Target, the ribonuclease P protein component of Candidatus Atelocyanobacterium thalassa: MGLPKNNRLRHYKAFKSVYKRGECYQSSQFIMHSLFDTNKNHQILPTQFGISISQKVSKKAIVRNYLKRQVKSVIRTFLPKIVSGYQVVIVVKKQPQVCQYNIFLREIKELLINAKIVYGY

Starting nanobody: QVQLVESGGGLVQAGASLRLSCAASGSLLSAPNFVLGWYRQAPGKQRELVAAIYTHPGEINYADSVKGRFTISRDRAKNMVYLQMNSLKPEDTAVYYCNFNAYVRGRSYDSWGQGTQVTVSS

The site combines the target's strand residues Phe36 and Tyr86 with loop residues Thr38, Asn41 to Pro46, Val83, Ser84, Lys116 and Tyr119. All structures and binding effects are predicted by computation, not measured. Numbering is sequential along each chain, not by an antibody scheme. Mutations are always in the binder, and the residues they touch are the target's.

## Round 1

P32I, F34I and V35Y alter CDR1, where Pro32 rests on Tyr119, Phe34 grazes Ile44 and Val35 packs against Ile44. Predicted affinity decreases relative to the starting design. No reliable pose emerges, so crowding by tyrosine is only a possible cause.

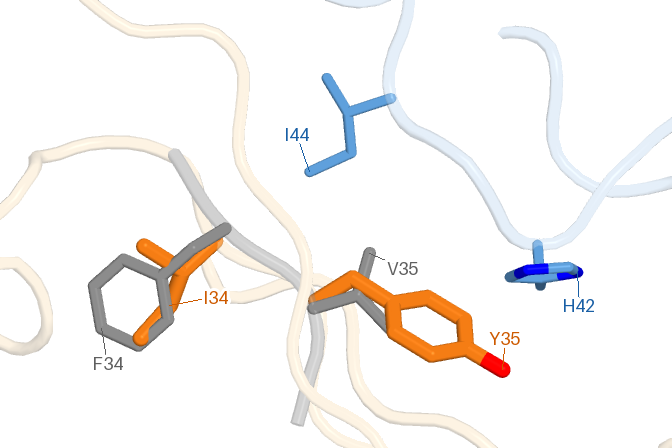
V35Y and F34I near target His42 and Ile44, with old side chains gray, new ones orange and target residues blue. In every panel, a dashed line is a polar contact in that particular model; some don't hold up in repeat predictions, and the text doesn't count them.

## Round 2

Y54D and E59R change CDR2, and N101S changes CDR3. Tyr54 lies against Phe36, Thr38 and His42, hydrogen-bonding to the last, while Glu59 brushes Phe36 and Thr38. Asn101 touches Gln43 and bonds to Ile44's backbone. Modelled affinity decreases sharply. The binder cannot be placed with confidence, plausibly because two well-connected side chains shrink together.

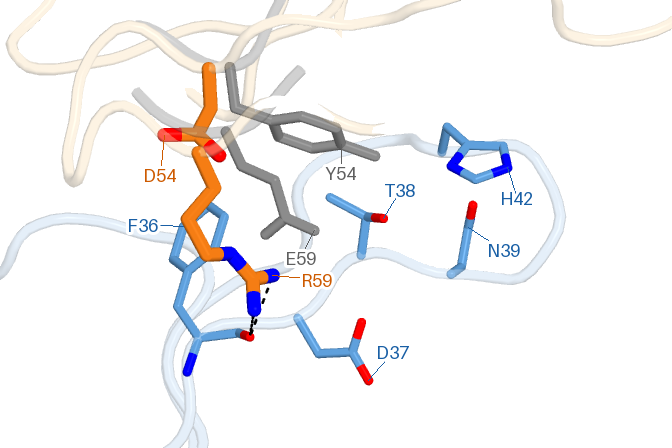
Y54D and E59R near target Phe36, Thr38 and His42.

## Round 3

N33R and F34P replace CDR1's Asn33, which touches Val83 and bonds to Ser84's backbone, and Phe34, which skims Ile44. Expected affinity falls steeply, and the pose is uncertain. Arginine may be too long for that bond, or proline may distort the loop.

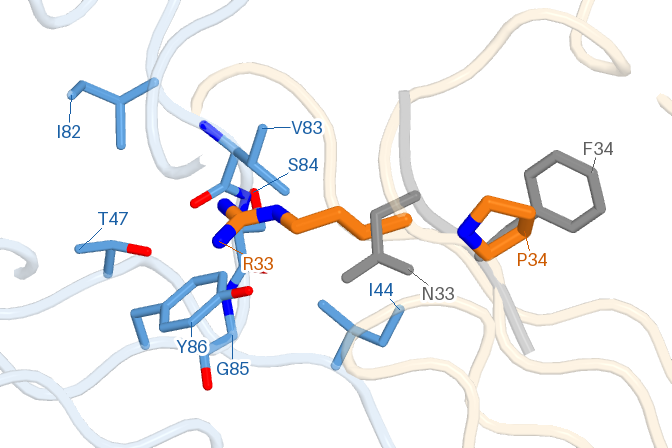
N33R and F34P overlaid on the earlier pose, near target Ile44, Val83 and Ser84.

## Round 4

F34Y, N61G and Y103F span all three loops. Phe34 grazes Ile44, Asn61 touches His42, and Tyr103 covers Ile44 and Pro46 while its backbone bonds to Ser84. Predicted engagement is reduced. Tyr34 and Phe103 keep the old contacts, Phe103 adding packing on Ser84, but Gly61 loses His42, which may account for the cost.

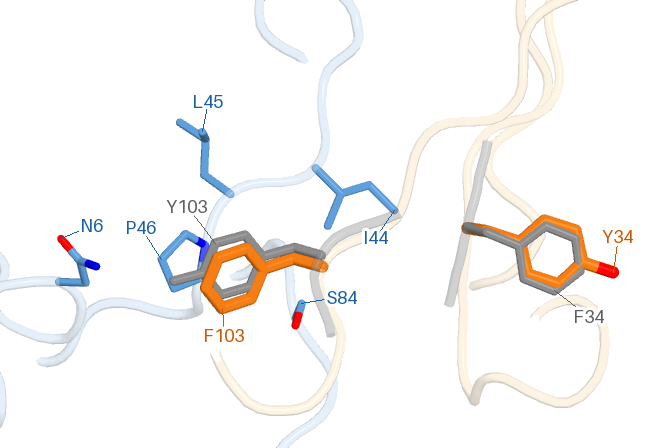
Y103F and F34Y near target Ile44, Pro46 and Ser84.

## Round 5

In CDR2, P57T replaces a proline resting on Phe36, and E59I a glutamate brushing Phe36 and Thr38. Predicted affinity goes up, making this the running best. Thr57 keeps Phe36 and Ile59 packs on Thr38. Binder Asn33, Tyr54 and Tyr103 also gain Phe36, Ile44 and Leu45, respectively. A hydrocarbon probably suits this uncharged patch better than a carboxylate, though neither mutation is tested alone.

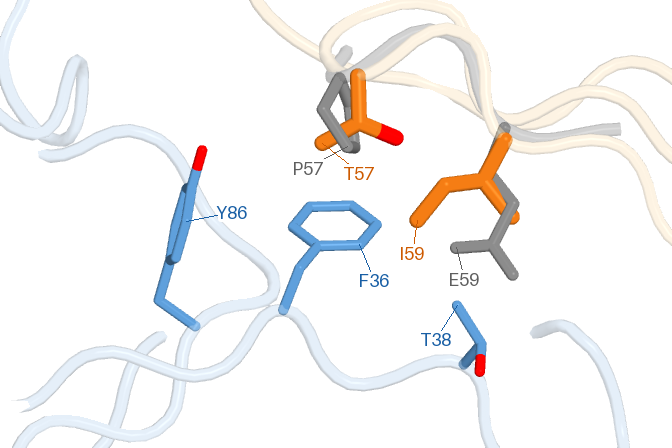
P57T and E59I near target Phe36, Thr38 and Tyr86.

## Round 6

P32S removes the CDR1 proline on Tyr119, while F34R and CDR3's A102M replace residues that skim Ile44. Computed affinity is greatly decreased. The binder takes a different pose, in which none of the three holds a contact. Losing proline's rigidity and packing may contribute.

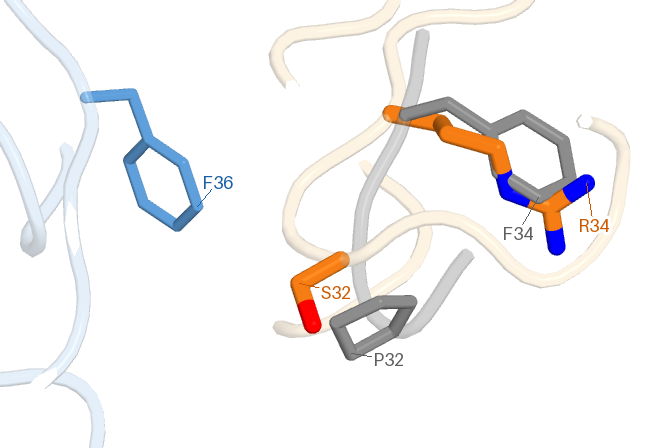
P32S and F34R near target Phe36, with the earlier binder overlaid on the variant's pose.

## Round 7

V35I enlarges the CDR1 residue on Ile44, and T57P restores proline against Phe36. Y103N replaces the CDR3 tyrosine that lies along Ile44, Leu45, Pro46 and Ser84. Predicted affinity increases, and all three carry forward. Ile35 reaches His42 and Gln43 as well, Pro57 keeps Phe36, and Asn103 retains tyrosine's contacts and backbone bond, so the ring appears dispensable. Some packing on Phe36 and His42 is lost elsewhere, and the credit cannot be assigned.

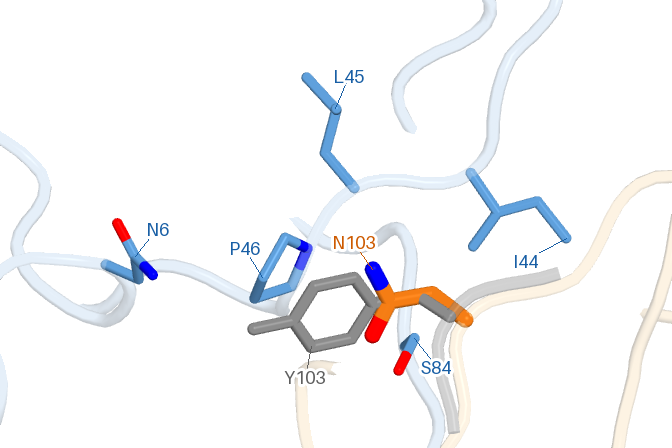
Y103N near target Ile44, Leu45, Pro46 and Ser84.

## Round 8

P57I replaces the CDR2 proline on Phe36, and N103Q lengthens the CDR3 residue along Ile44 to Pro46 and Ser84. Modelled affinity falls a long way. Both positions keep their partners and others gain some, so contacts do not explain the result.

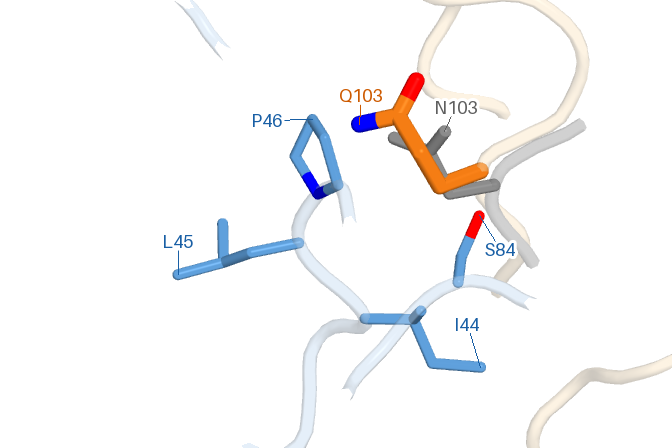
N103Q near target Ile44, Leu45, Pro46 and Ser84.

## Round 9

I35G strips the CDR1 side chain lying on His42, Gln43 and Ile44, and R105G removes a CDR3 arginine grazing Pro80 and Tyr119. Predicted engagement improves, giving a new running best. Gly35 only skims Ile44, Gly105 has no lasting contact, and binder Asn101 and Asn103 shed some packing. Binder Tyr54, however, now packs on Ile44 and shifts its hydrogen bond to His42's backbone. The vacated space may let this target loop settle against the tyrosine.

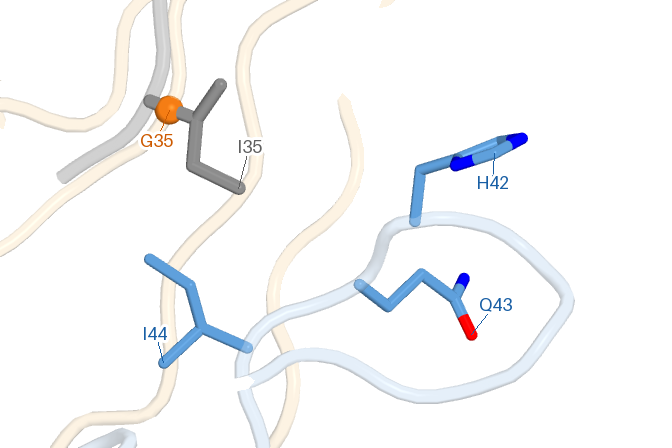
I35G near target His42, Gln43 and Ile44.

## Round 10

A31F changes a CDR1 residue with no stable contact, and N103Y returns tyrosine beside Ile44 to Pro46. H56P replaces CDR2's His56, which packs on Val83, Tyr86 and Lys116 and bonds to Tyr86 and Lys116's backbone. Expected affinity goes down. Phe31 finds no partner, Tyr103 keeps the old contacts and adds packing on Ser84, and Pro56 loses everything histidine held, the likeliest cause.

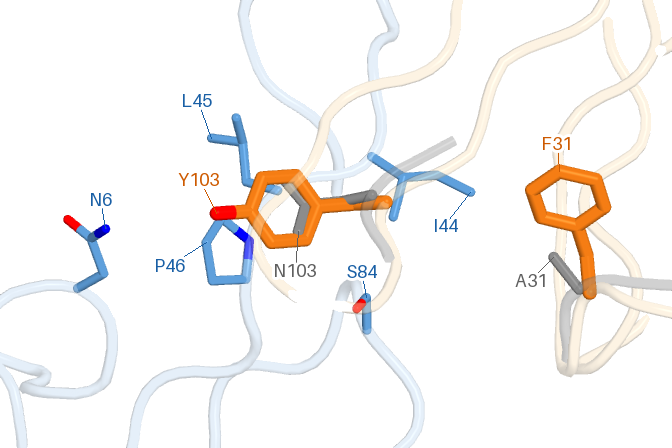
N103Y and A31F, with target Ile44, Pro46 and Ser84.

## Round 11

I59M replaces the CDR2 isoleucine, by now resting on Phe36, and G105K changes a CDR3 glycine with no steady partner. Predicted affinity roughly matches the running best, which is retained. Met59 also packs on Phe36 and Lys105 stays free, suggesting that either hydrophobic side chain serves at 59.

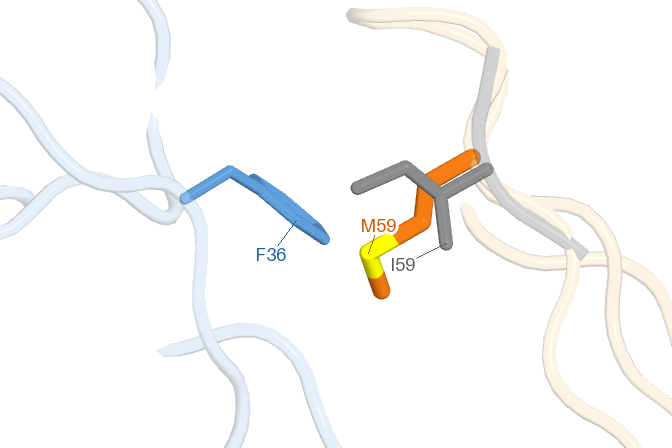
I59M beside target Phe36.

## Round 12

F34L, Y54F and P57I alter CDR1 and CDR2. Phe34 skims Ile44, Pro57 rests on Phe36, and Tyr54 covers Phe36, Thr38 and Ile44 while bonding to His42's backbone. Computed affinity decreases greatly. Leu34 still skims Ile44, and Phe54 packs well but lacks the hydroxyl for that bond. Ile57 leaves Phe36, and binder His56 loses its bond to Tyr86. Although binder Asn101 gains a bond to His42's backbone, the CDR2 losses probably outweigh it.

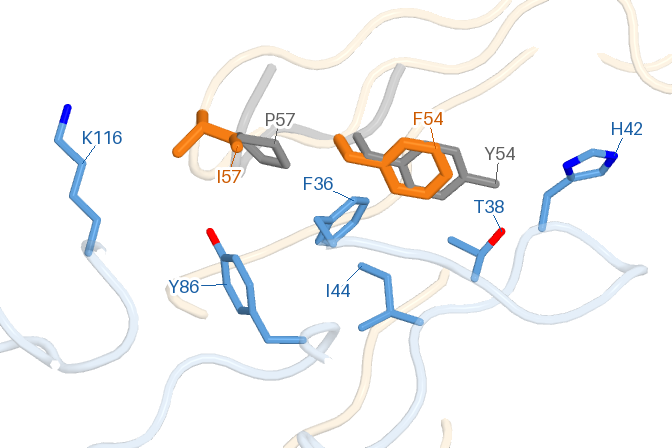
Y54F and P57I near target Phe36, His42, Tyr86 and Lys116.

## Round 13

P32E replaces the CDR1 proline on Val83 and Tyr119. In CDR3, N101Y and N103D replace asparagines bonded to Ile44's backbone and to Ser84, respectively. Predicted affinity falls heavily, with no dependable pose. Two carboxylates beside largely nonpolar surface could be costly, as could the bulk at 101.

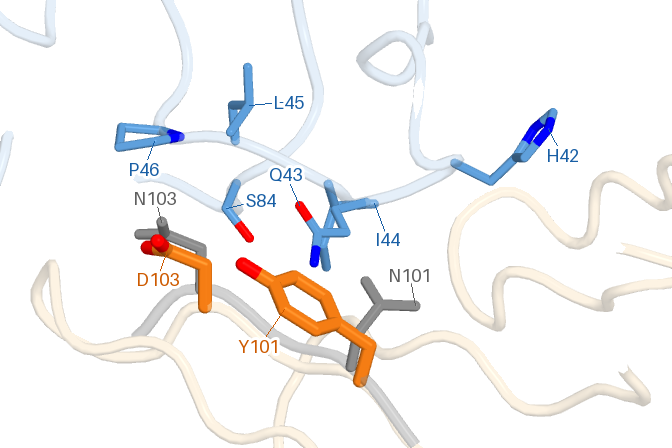
N103D and N101Y near target His42 to Pro46 and Ser84.

## Round 14

H56K replaces the CDR2 histidine held by Val83, Tyr86 and Lys116, and A102L enlarges a CDR3 residue with no stable contact. Modelled engagement is much reduced. Lys56 forms a salt bridge with Glu23, Leu102 grazes Val83, and the pose shifts. CDR1 gains packing on Tyr119 and Lys116, but binder Asn33 and Tyr54 lose their hydrogen bonds. The charge pair seems a poor substitute for histidine's fit.

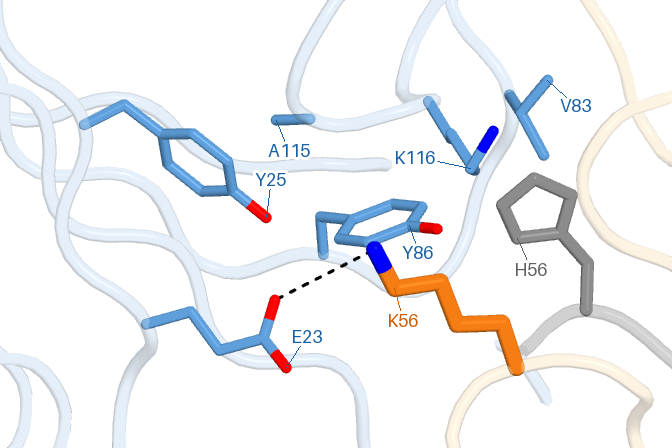
H56K near target Glu23, Val83, Tyr86 and Lys116.

## Round 15

G35I refills the CDR1 position skimming Ile44, and N103M replaces the CDR3 asparagine along Ile44 to Pro46. Predicted affinity goes down. Met103 packs there but loses the backbone bond to Ser84. Ile35 regains His42 and Gln43, while binder Tyr54 gives up Ile44 and bonds to His42 as it did before round 9. That reversal supports leaving room at 35, though Met103 may share the cost.

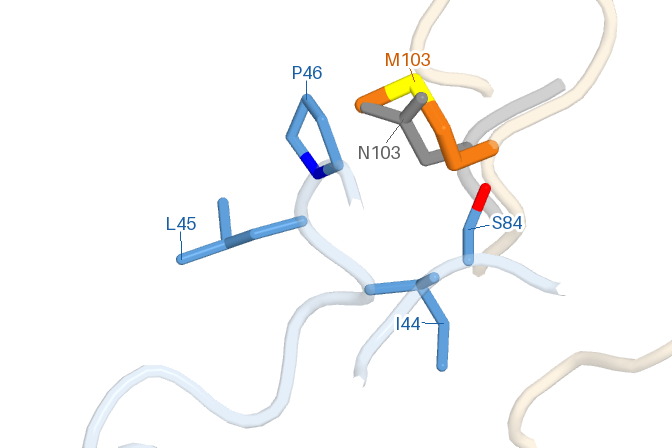
N103M near target Ile44, Leu45, Pro46 and Ser84.

## Round 16

N33Y and N101M replace the CDR1 and CDR3 asparagines bonded to the backbones of Ser84 and Ile44, and F34V shrinks a residue grazing Ile44. Expected affinity is far below the running best. No trustworthy pose is found, plausibly because both polar anchors are gone.

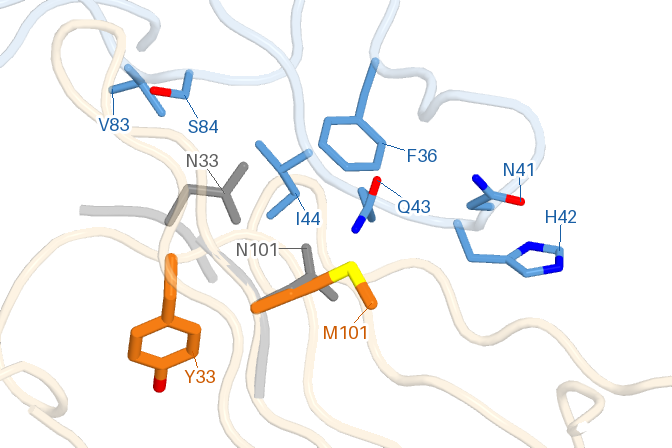
N101M and N33Y overlaid on the earlier pose, near target Ile44, Val83 and Ser84.

## The overall best

The round 9 design carries V35G, E59I, Y103N and R105G. Its modelled interface is confident, and it is predicted to bind far better than the start.

Final sequence: QVQLVESGGGLVQAGASLRLSCAASGSLLSAPNFGLGWYRQAPGKQRELVAAIYTHPGIINYADSVKGRFTISRDRAKNMVYLQMNSLKPEDTAVYYCNFNANVGGRSYDSWGQGTQVTVSS

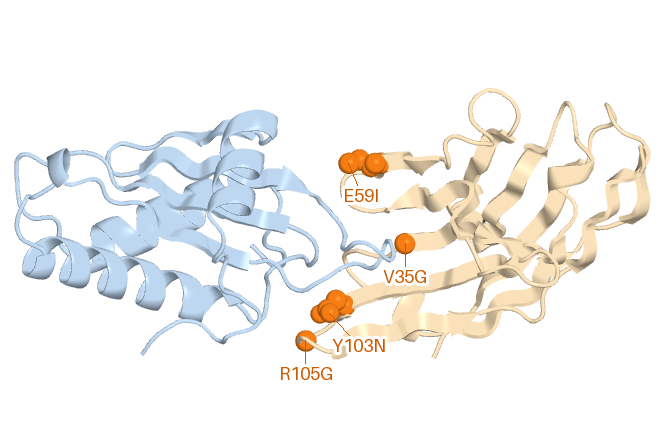
The final complex, with the target pale blue, the binder pale orange and changed side chains as orange spheres.

## What the target wants

The predictions favor compact polar groups that meet the target's exposed backbone: binder Asn33 at Ser84, Asn101 at Ile44, the Tyr54 hydroxyl at His42, and His56 at Lys116, with a further bond to Tyr86's side chain. Position 103 bonds to Ser84 through its own backbone, and asparagine is enough there.

Around these bonds they favor nonpolar packing: binder Pro32 on Val83 and Tyr119, framework Leu49 on His42, and the Tyr54 ring, Pro57 and isoleucine or methionine at 59 on Phe36. Glycine at 35 appears to leave useful room, while 105 accepts glycine or lysine.

They disfavor replacing binder Pro32, Asn33, Tyr54, His56 or Asn101, as well as isoleucine at 57 and glutamine or methionine at 103. Every variant that changes Phe34 also fares worse, despite its marginal contact. Because mutations always come in groups, each single-position preference remains an inference.